The target is a bacterial GAF domain-containing protein, of which this sequence may represent a single domain: MLPWLGDQLQCDRVFLYVRSPDTQRGRVPFCWVRRPEMPKIYDPDWKYEPADLPQRDPMFAAALKAQPSLFIEDVETANPRQVNRDFEQQNFSHRALIHGHLCIERKLWGVLQPCVFDHPRQWSQRDRHLIEQVVGWLAPLTREYVDCYAPQPEHC

Its binding site is a largely helical surface, where the start of the chain lies beside a helical stretch near the C-terminus and aromatic and aliphatic side chains are mixed with polar ones.

The starting binder was a 65-residue minibinder with two helices facing that site: MRLPPDEIMLRLGVMFKKQWNAKEALLAEYESGSGMTLAEYERRSAELDEGFFAAVRAFLKAARS

Backbone model:
Amino acid sequence: MLPWLGDQLQCDRVFLYVRSPDTQRGRVPFCWVRRPEMPKIYDPDWKYEPADLPQRDPMFAAALKAQPSLFIEDVETANPRQVNRDFEQQNFSHRALIHGHLCIERKLWGVLQPCVFDHPRQWSQRDRHLIEQVVGWLAPLTREYVDCYAPQPEHC
Amino acid sequence: MRLPPDEIMLRLGVMFKKQWNAKEALLAEYESGSGMTLAEYERRSAELDEGFFAAVRAFLKAARS
């Protein structure tokens, strides 16, 4: 799925962050890069999200509020209330990205993140429609993945 | 999860591509003035999605065994 999406968007990296909205634990189980020397975002371990992450990452805060997916054409010129430039440069190294919100009934189950490293990118209407469809299809599959593979809380 | 993750992602890619192409074709038919009503478009679109999820769930169930 991620290689197909990379080809359709002609982007450099696509990763899928999955998480439980109930426990706030997540992992990055899937990452595709166009070339092997490009930096991967891959983390097989289920980790608790830092409590201050939404304050440091406005895009993640928007995702937690189940807001529409974000299409960021240039991290360097984006609205600083929407994008923390230093956070994005330090953690992801991308110049342009899509922040795809995998939401069901206002709960966030994951973030799909295609990106371009070296230059700004205009996301076409076709790109936006493709992502909206993919996010809609992927959200229930991501919930099933999390329900199947996430560590369960003991004694709920 | 008995199939390798890369194989699972490849096969999901084929299913997503097929579904995307089918949904684009249906939308183009509706927008072309074919006489399809909105209700008929919505019914056929829902049928495509239902078939897609059935196929994906069957595949993922088989990939686990």
């Amino acid at each position: 799925m991620l290689p197909w999406l990379g080809d359709q968007l002609q982007c450099d990296r696509v990763f899928l962050y999955v998480r439980s909205p109930d426990t706030q634990r997540g992992r990055v189980p899937f990452c595709w890069v166009r070339r092997p020397e490009m930096p991967k975002i891959y983390d097989p371990d289920w980790k608790y999200e830092p409590a201050d992450l939404p304050q440091r990452d406005p895009m993640f805060a928007a995702a937690l509020k189940a807001q529409p997916s974000l299409f960021i054409e240039d991290v360097e010129t984006a609205n600083p209330r929407q994008v923390n430039r230093d956070f994005e440069q330090q953690n992801f190294s991308h110049r342009a990205l899509i922040h795809g919100h995998l939401c069901i009934e206002r709960k966030l189950w994951g973030v799909l993140q295609p990106c371009v490293f070296d230059h700004p990118r205009q996301w076409s209407q076709r790109d936006r429609h493709l992502i909206e469809q993919v996010v809609g299809w992927l959200a229930p599959l991501t919930r099933e993945y999390v329900d199947c593979y996430a560590p369960q809380p003991e004694h709920c | 999860m008995r199939l390798p993750p890369d194989e699972i992602m490849l096969r999901l890619g084929v299913m997503f591509k097929k579904q995307w192409n089918a949904k684009e074709a249906l939308l183009a038919e509706y927008e072309s003035g074919s006489g399809m009503t909105l209700a008929e478009y919505e019914r056929r679109s829902a049928e495509l999605d239902e078939g897609f999820f059935a196929a994906v769930r069957a595949f993922l169930k088989a990939a686990r065994s």

Every structure and binding outcome described here was computed, and none was measured. Each design was made from the best one so far, called the reference, and compared with it.

## Design 1: E24→N

Predicted affinity rose with E24→N. On the binder's first helix, E24 had only grazed target R126, and the asparagine made no lasting contact with the target. The change removed a negative charge from the edge of the interface, but the contacts did not explain the gain. This design became the reference.

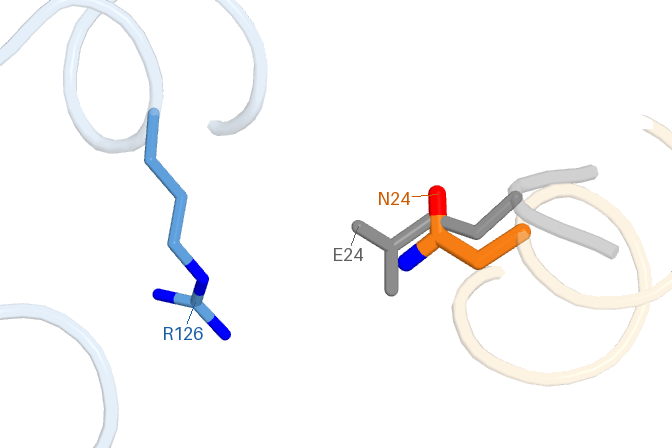
E24→N is shown near target R126, with the old side chain gray, the new one orange and the target blue. Each close-up shows one of several predicted models, with close polar atoms joined by dashes; only those that persist from model to model count as bonds in the text.

## Design 2: P5→L + R64→T

With P5→L + R64→T, predicted affinity fell sharply. Binder P5, early in the first helix, had brushed target F30, while R64, at the end of the second, had rested against target C148. The variant could not be placed on the target with confidence, so its contacts offered no explanation and neither change could be singled out. Both were dropped.

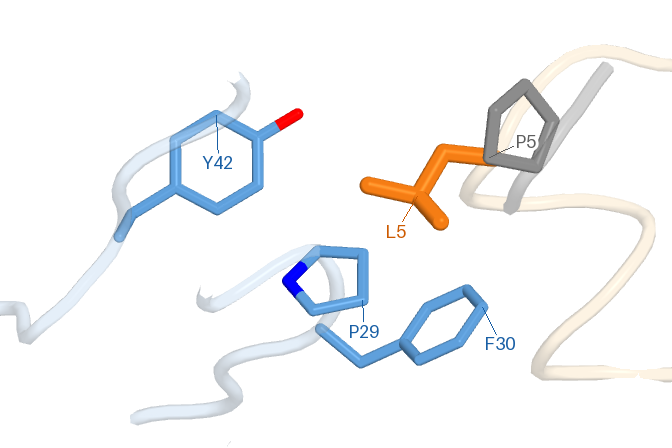
P5→L is shown with target P29, F30 and Y42.

## Design 3: D49→N

D49→N lowered predicted affinity. At this second-helix position, aspartate and asparagine alike made only marginal contact with target W137, although binder F16 gained packing against target L138. Asparagine has a similar shape but no charge, and may be a poorer partner for the tryptophan's indole NH. The contacts left that uncertain, and D49 stayed.

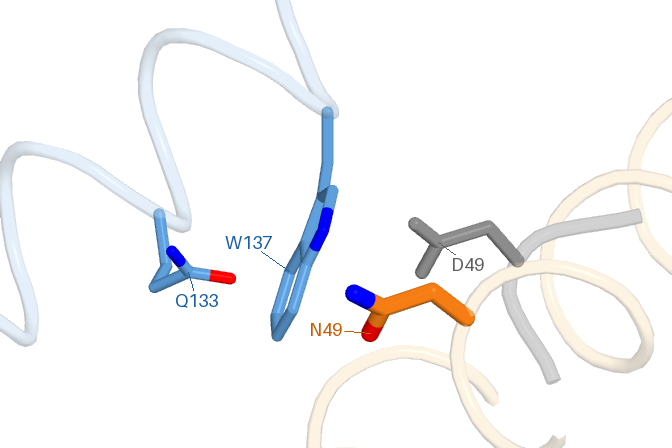
D49→N appears beside target Q133 and W137.

## Design 4: K17→N

After K17→N, predicted affinity rose. The lysine on the first helix had lain against target W4, and the asparagine kept that packing while adding a hydrogen bond to the same residue. A short amide probably suited this spot because it can make a directed polar contact with less flexibility to lose. The new reference carried N17 and N24.

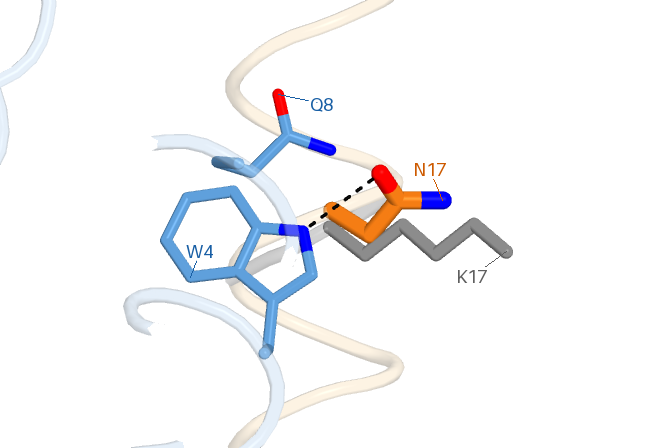
K17→N is drawn with target W4 and Q8.

## Design 5: L12→F

L12→F brought a steep fall in predicted affinity. The first-helix leucine had only just reached target M1, and with phenylalanine there was no reliable model of the complex. The rigid ring may have been hard to accommodate, since a light contact need not mean spare room. The reference was unchanged.

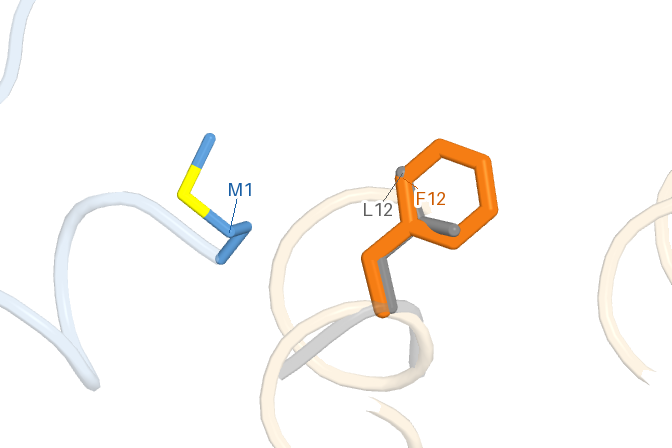
L12→F is shown next to target M1.

## Design 6: L12→I

Predicted affinity fell with L12→I. Isoleucine packed more fully against target M1 than leucine had, and binder F16 picked up target V134, so the contacts did not account for the loss. One possibility is that isoleucine, which branches next to the backbone, sat less comfortably in the helix. Leucine was retained.

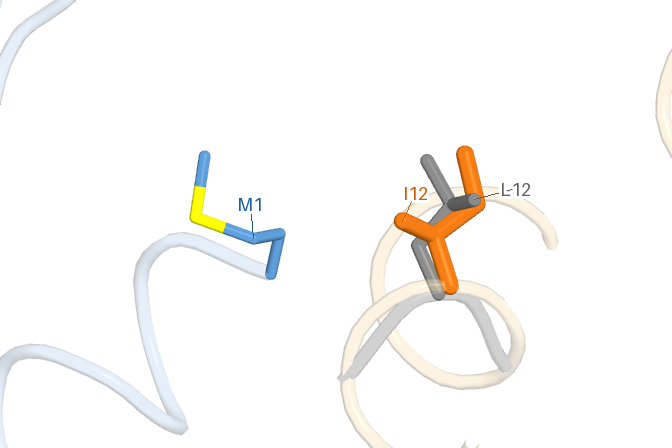
L12→I is shown next to target M1.

## Design 7: R57→H + R64→W

The pair R57→H + R64→W reduced predicted affinity. On the second helix, R57 had formed a salt bridge with target E144, which histidine replaced with a hydrogen bond and packing. Binder R64 had skimmed target C148 and Y149, and tryptophan skimmed only Y149. Because histidine is mostly neutral, the lost charge pairing was a plausible cause, though it was not isolated. Neither change was kept.

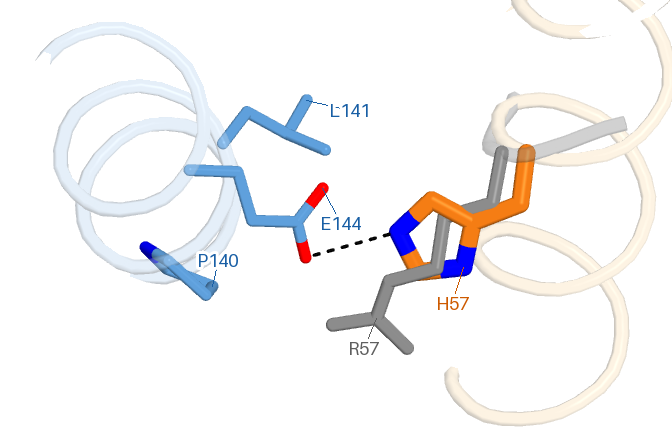
R57→H appears with target P140, L141 and E144.

## Design 8: W20→L + R57→N

Predicted affinity fell a long way with W20→L + R57→N. From the first helix, W20 had spanned target W4, H129, L130, Q133 and W137, while binder R57 had paired with target E144. No dependable binding arrangement emerged for the variant. Leucine would be expected to cover less surface, and asparagine cannot form a salt bridge, so either or both could have mattered. The reference stood.

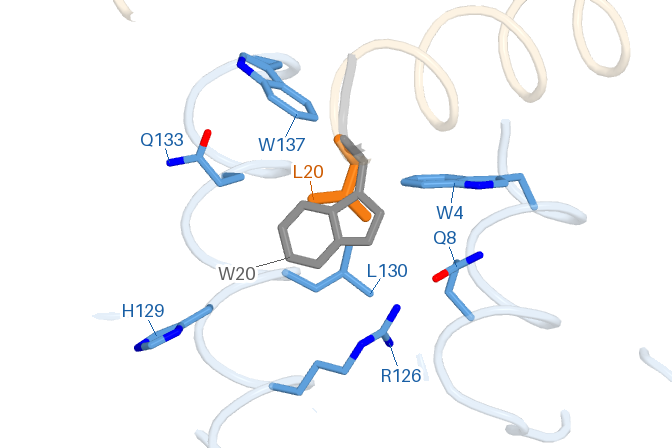
W20→L is laid onto the earlier design's pose, among target W4, H129, L130, Q133 and W137.

## Design 9: F16→V

F16→V sent predicted affinity sharply down. In the middle of the first helix, F16 had packed against target M1, W4, W137 and L141. Valine kept the others but no longer reached L141, which suggested that it was too small to fill this hydrophobic patch. Phenylalanine stayed.

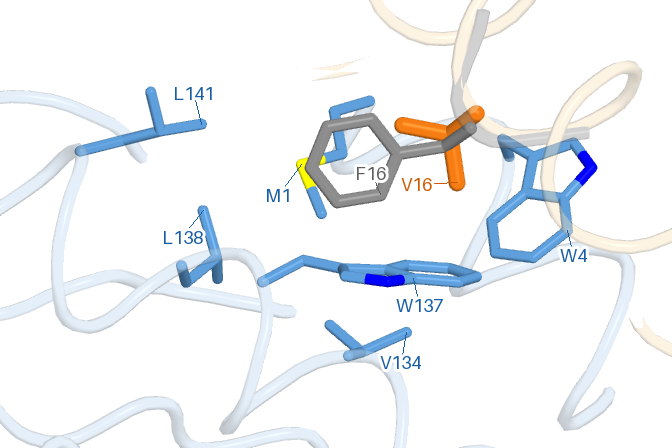
F16→V is surrounded by target M1, W4, V134, W137, L138 and L141.

## Design 10: D49→T + R64→E

A large fall in predicted affinity followed D49→T + R64→E. In the current reference, binder D49 hydrogen-bonded to target W137, and binder R64 lay at the fringe of target C148 and Y149. The variant's position on the target was uncertain. Threonine may have lost the hydrogen bond, or the charge reversal may have been unfavorable, but the two effects could not be separated. Both changes were discarded.

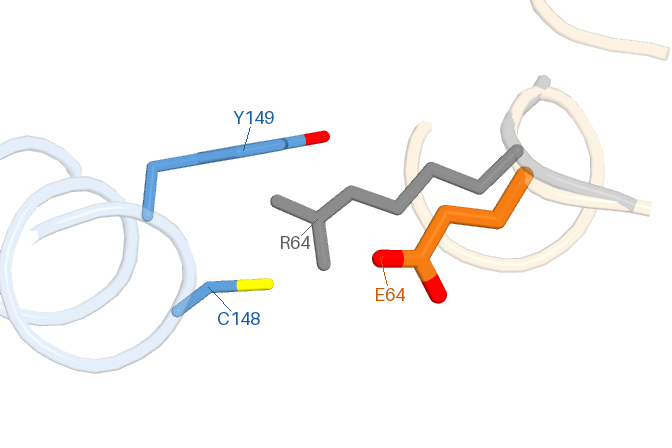
R64→E is laid onto the earlier design's pose, near target C148 and Y149.

## Design 11: F16→I

With F16→I, predicted affinity fell steeply. Like valine, isoleucine held on to target M1, W4 and W137 but lost the contact that phenylalanine made with target L141. Hydrophobicity alone was apparently not enough, and the reach and flat face of the ring probably mattered. The reference kept F16.

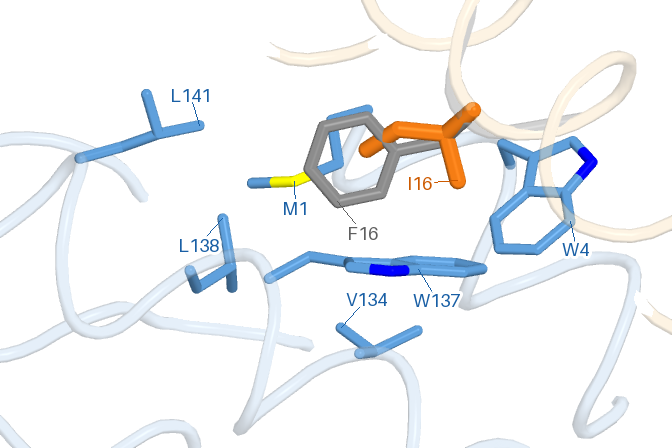
F16→I is drawn among target M1, W4, V134, W137, L138 and L141.

## Design 12: Q19→V

Q19→V cut predicted affinity heavily. The first-helix glutamine had leaned on target W137, and the valine variant gave no trustworthy placement. Although polar at its tip, glutamine is long enough to lie along an aromatic ring and favors helices more than valine does, and either property may have been missed. The change was not adopted.

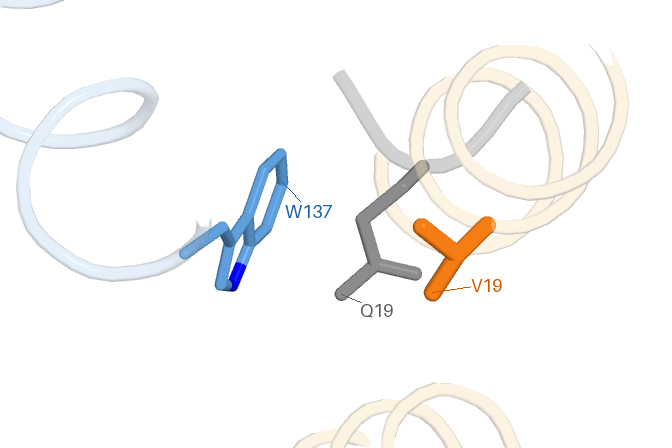
Q19→V is shown beside target W137.

## Design 13: F52→Y + F53→H

Predicted affinity dropped far below the reference with F52→Y + F53→H. On the second helix, F52 had packed against target W137, and F53 against target W137, P140 and L141. The variant's binding mode was unresolved. Both changes put polar groups on rings facing a hydrophobic surface, where burying them could be costly, but their individual effects were unknown. Both phenylalanines remained.

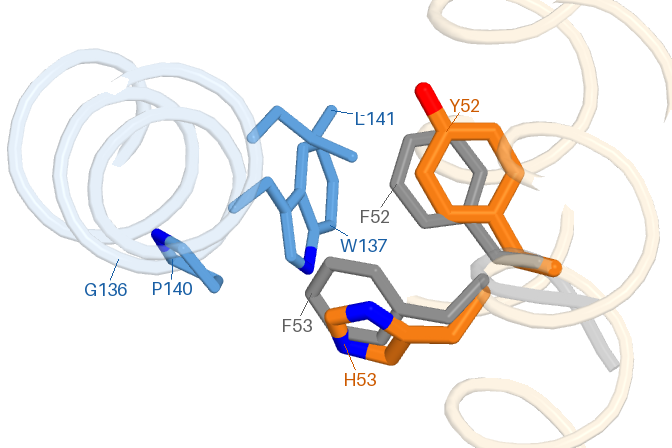
F52→Y + F53→H is laid onto the earlier design's pose, with target G136, W137, P140 and L141.

## Design 14: F52→M + R57→Y

F52→M + R57→Y made predicted affinity fall. Methionine preserved the contact with target W137, while tyrosine traded the salt bridge to target E144 for packing against L141 and E144. Elsewhere, binder K23 gained a hydrogen bond to target Q133, and binder R64 a salt bridge to E144. These additions seemingly did not make up for losing the F52 ring, the original charge pair or both. The design was set aside.

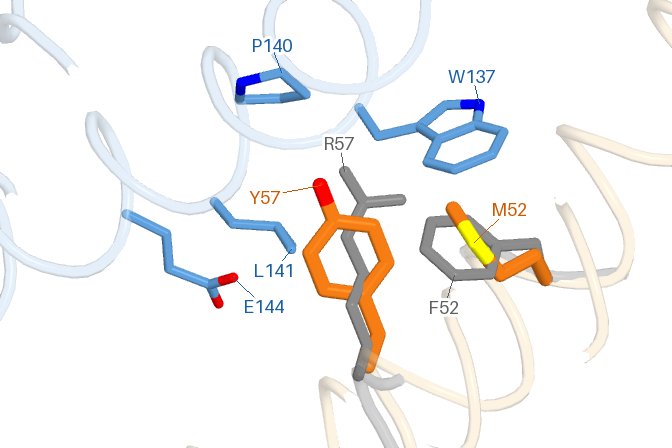
F52→M + R57→Y appears with target W137, P140, L141 and E144.

## Design 15: P5→E + M9→Q

P5→E + M9→Q raised predicted affinity. Early in the first helix, P5 had made no consistent contact, while M9 had packed against target F30 and shared a backbone-to-backbone hydrogen bond with target M1. In the variant, E5 took over the F30 contact, and Q9 kept the backbone bond while adding hydrogen bonds to the backbone of target M1 and L2. Binder L12 also settled against M1.

Glutamine's amide plausibly suited the exposed backbone at the start of the target chain, though neither change could be credited alone. Both joined N17 and N24 in the new reference.

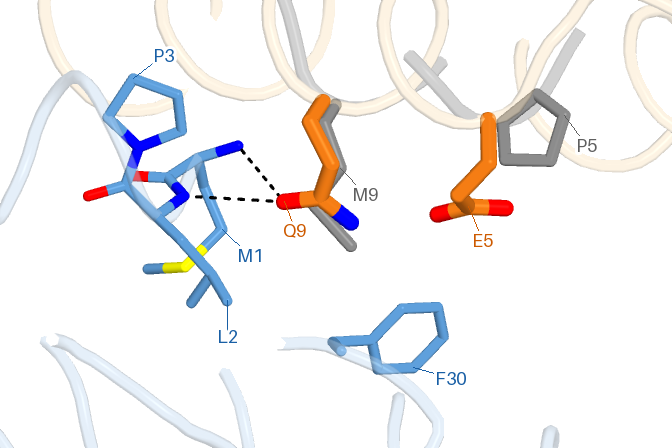
P5→E + M9→Q is shown with target M1, L2, P3 and F30.

## Design 16: L12→I + F52→W

Predicted affinity fell sharply with L12→I + F52→W. Binder position 12 still packed against target M1, and the tryptophan reached target L141 as well as W137. Binder Q9 gained contact with target F30 but lost its hydrogen bond to the target L2 backbone, and binder F16 lost target L138. The larger ring may have shifted the fit, although L12→I had already been unfavorable alone in an earlier reference. Neither was carried forward.

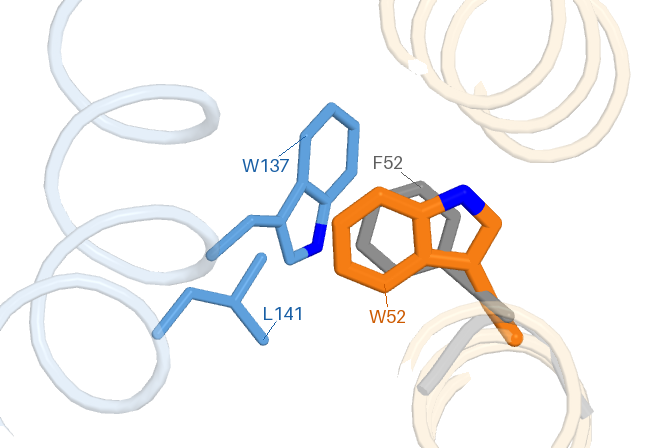
F52→W is drawn beside target W137 and L141.

## Design 17: L12→F

Made in the reference containing E5 and Q9, L12→F again caused a large fall in predicted affinity. Both side chains packed against target M1, and binder F16 gained target V134, so the contacts gave no clear reason. The repeated result suggested that leucine's shape mattered more than added bulk, and L12 was kept.

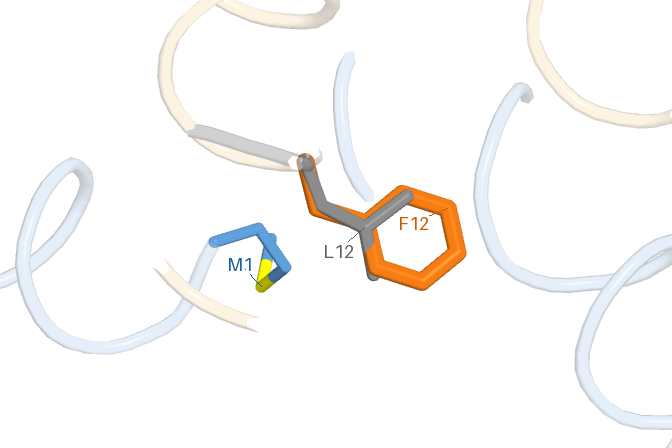
L12→F appears alongside target M1.

## Design 18: F16→L

F16→L lowered predicted affinity. Leucine retained target M1, W4 and W137 but gave up phenylalanine's contacts with target L138 and L141. The fall was milder than with valine or isoleucine, perhaps because leucine fits a helix better, though those designs had a different reference. This change was also dropped.

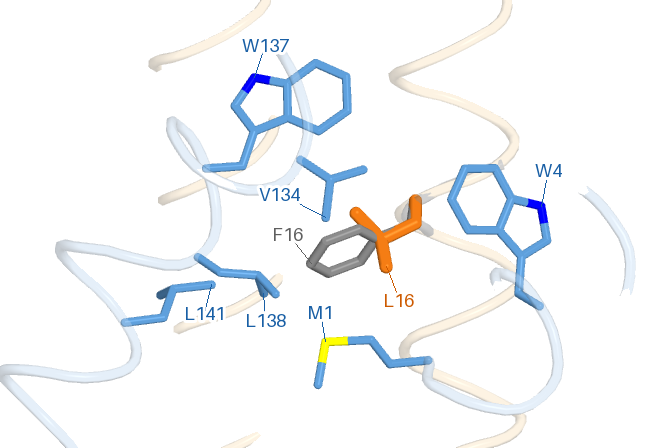
F16→L is shown among target M1, W4, V134, W137, L138 and L141.

## The final design and what the target favors

Design 15 was the best overall, carrying P5→E + M9→Q + K17→N + E24→N, and its predicted affinity was far above that of the start.

Its sequence was: MRLPEDEIQLRLGVMFNKQWNAKNALLAEYESGSGMTLAEYERRSAELDEGFFAAVRAFLKAARS

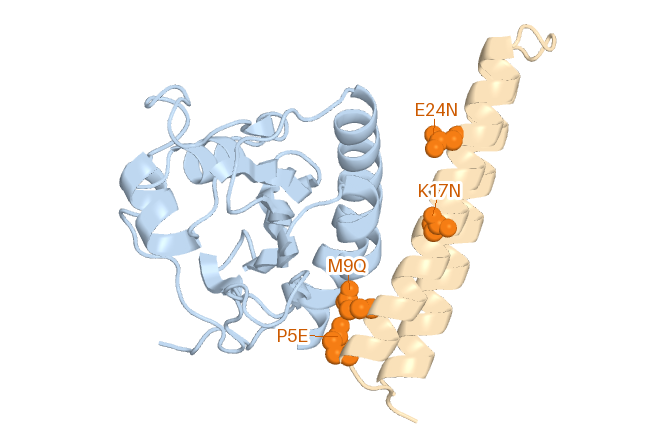
The whole final complex is shown with the target pale blue, the binder pale orange and the side chains that differ from the start as orange spheres.

The predictions favored an aromatic core, with binder F16 and W20 spanning target W4 and W137, and binder F52, F53 and V56 covering the patch formed by target W137, P140 and L141. The evidence was clearest at binder position 16, where every aliphatic replacement tried lost reach and predicted affinity. Support for W20, F52 and F53 came from contacts and paired changes, while V56 was never varied. Beside this core, leucine was preferred at binder position 12, against target M1, and glutamine over valine at 19, against target W137.

Around the rim, the predictions favored polar side chains with specific partners: binder Q9 with the target's N-terminal backbone, accompanied by E5 on target F30, then N17 with target W4, D49 with target W137 and R57 with target E144. Asparagine was preferred to glutamate at binder position 24, for no evident reason. The changes to avoid, by these predictions, were branching next to the backbone at binder positions 12, 16 and 19, extra bulk at 12 and loss of the charge at 49. Less certainly, they also argued against shrinking the core rings, making them more polar or giving up the salt bridge at 57.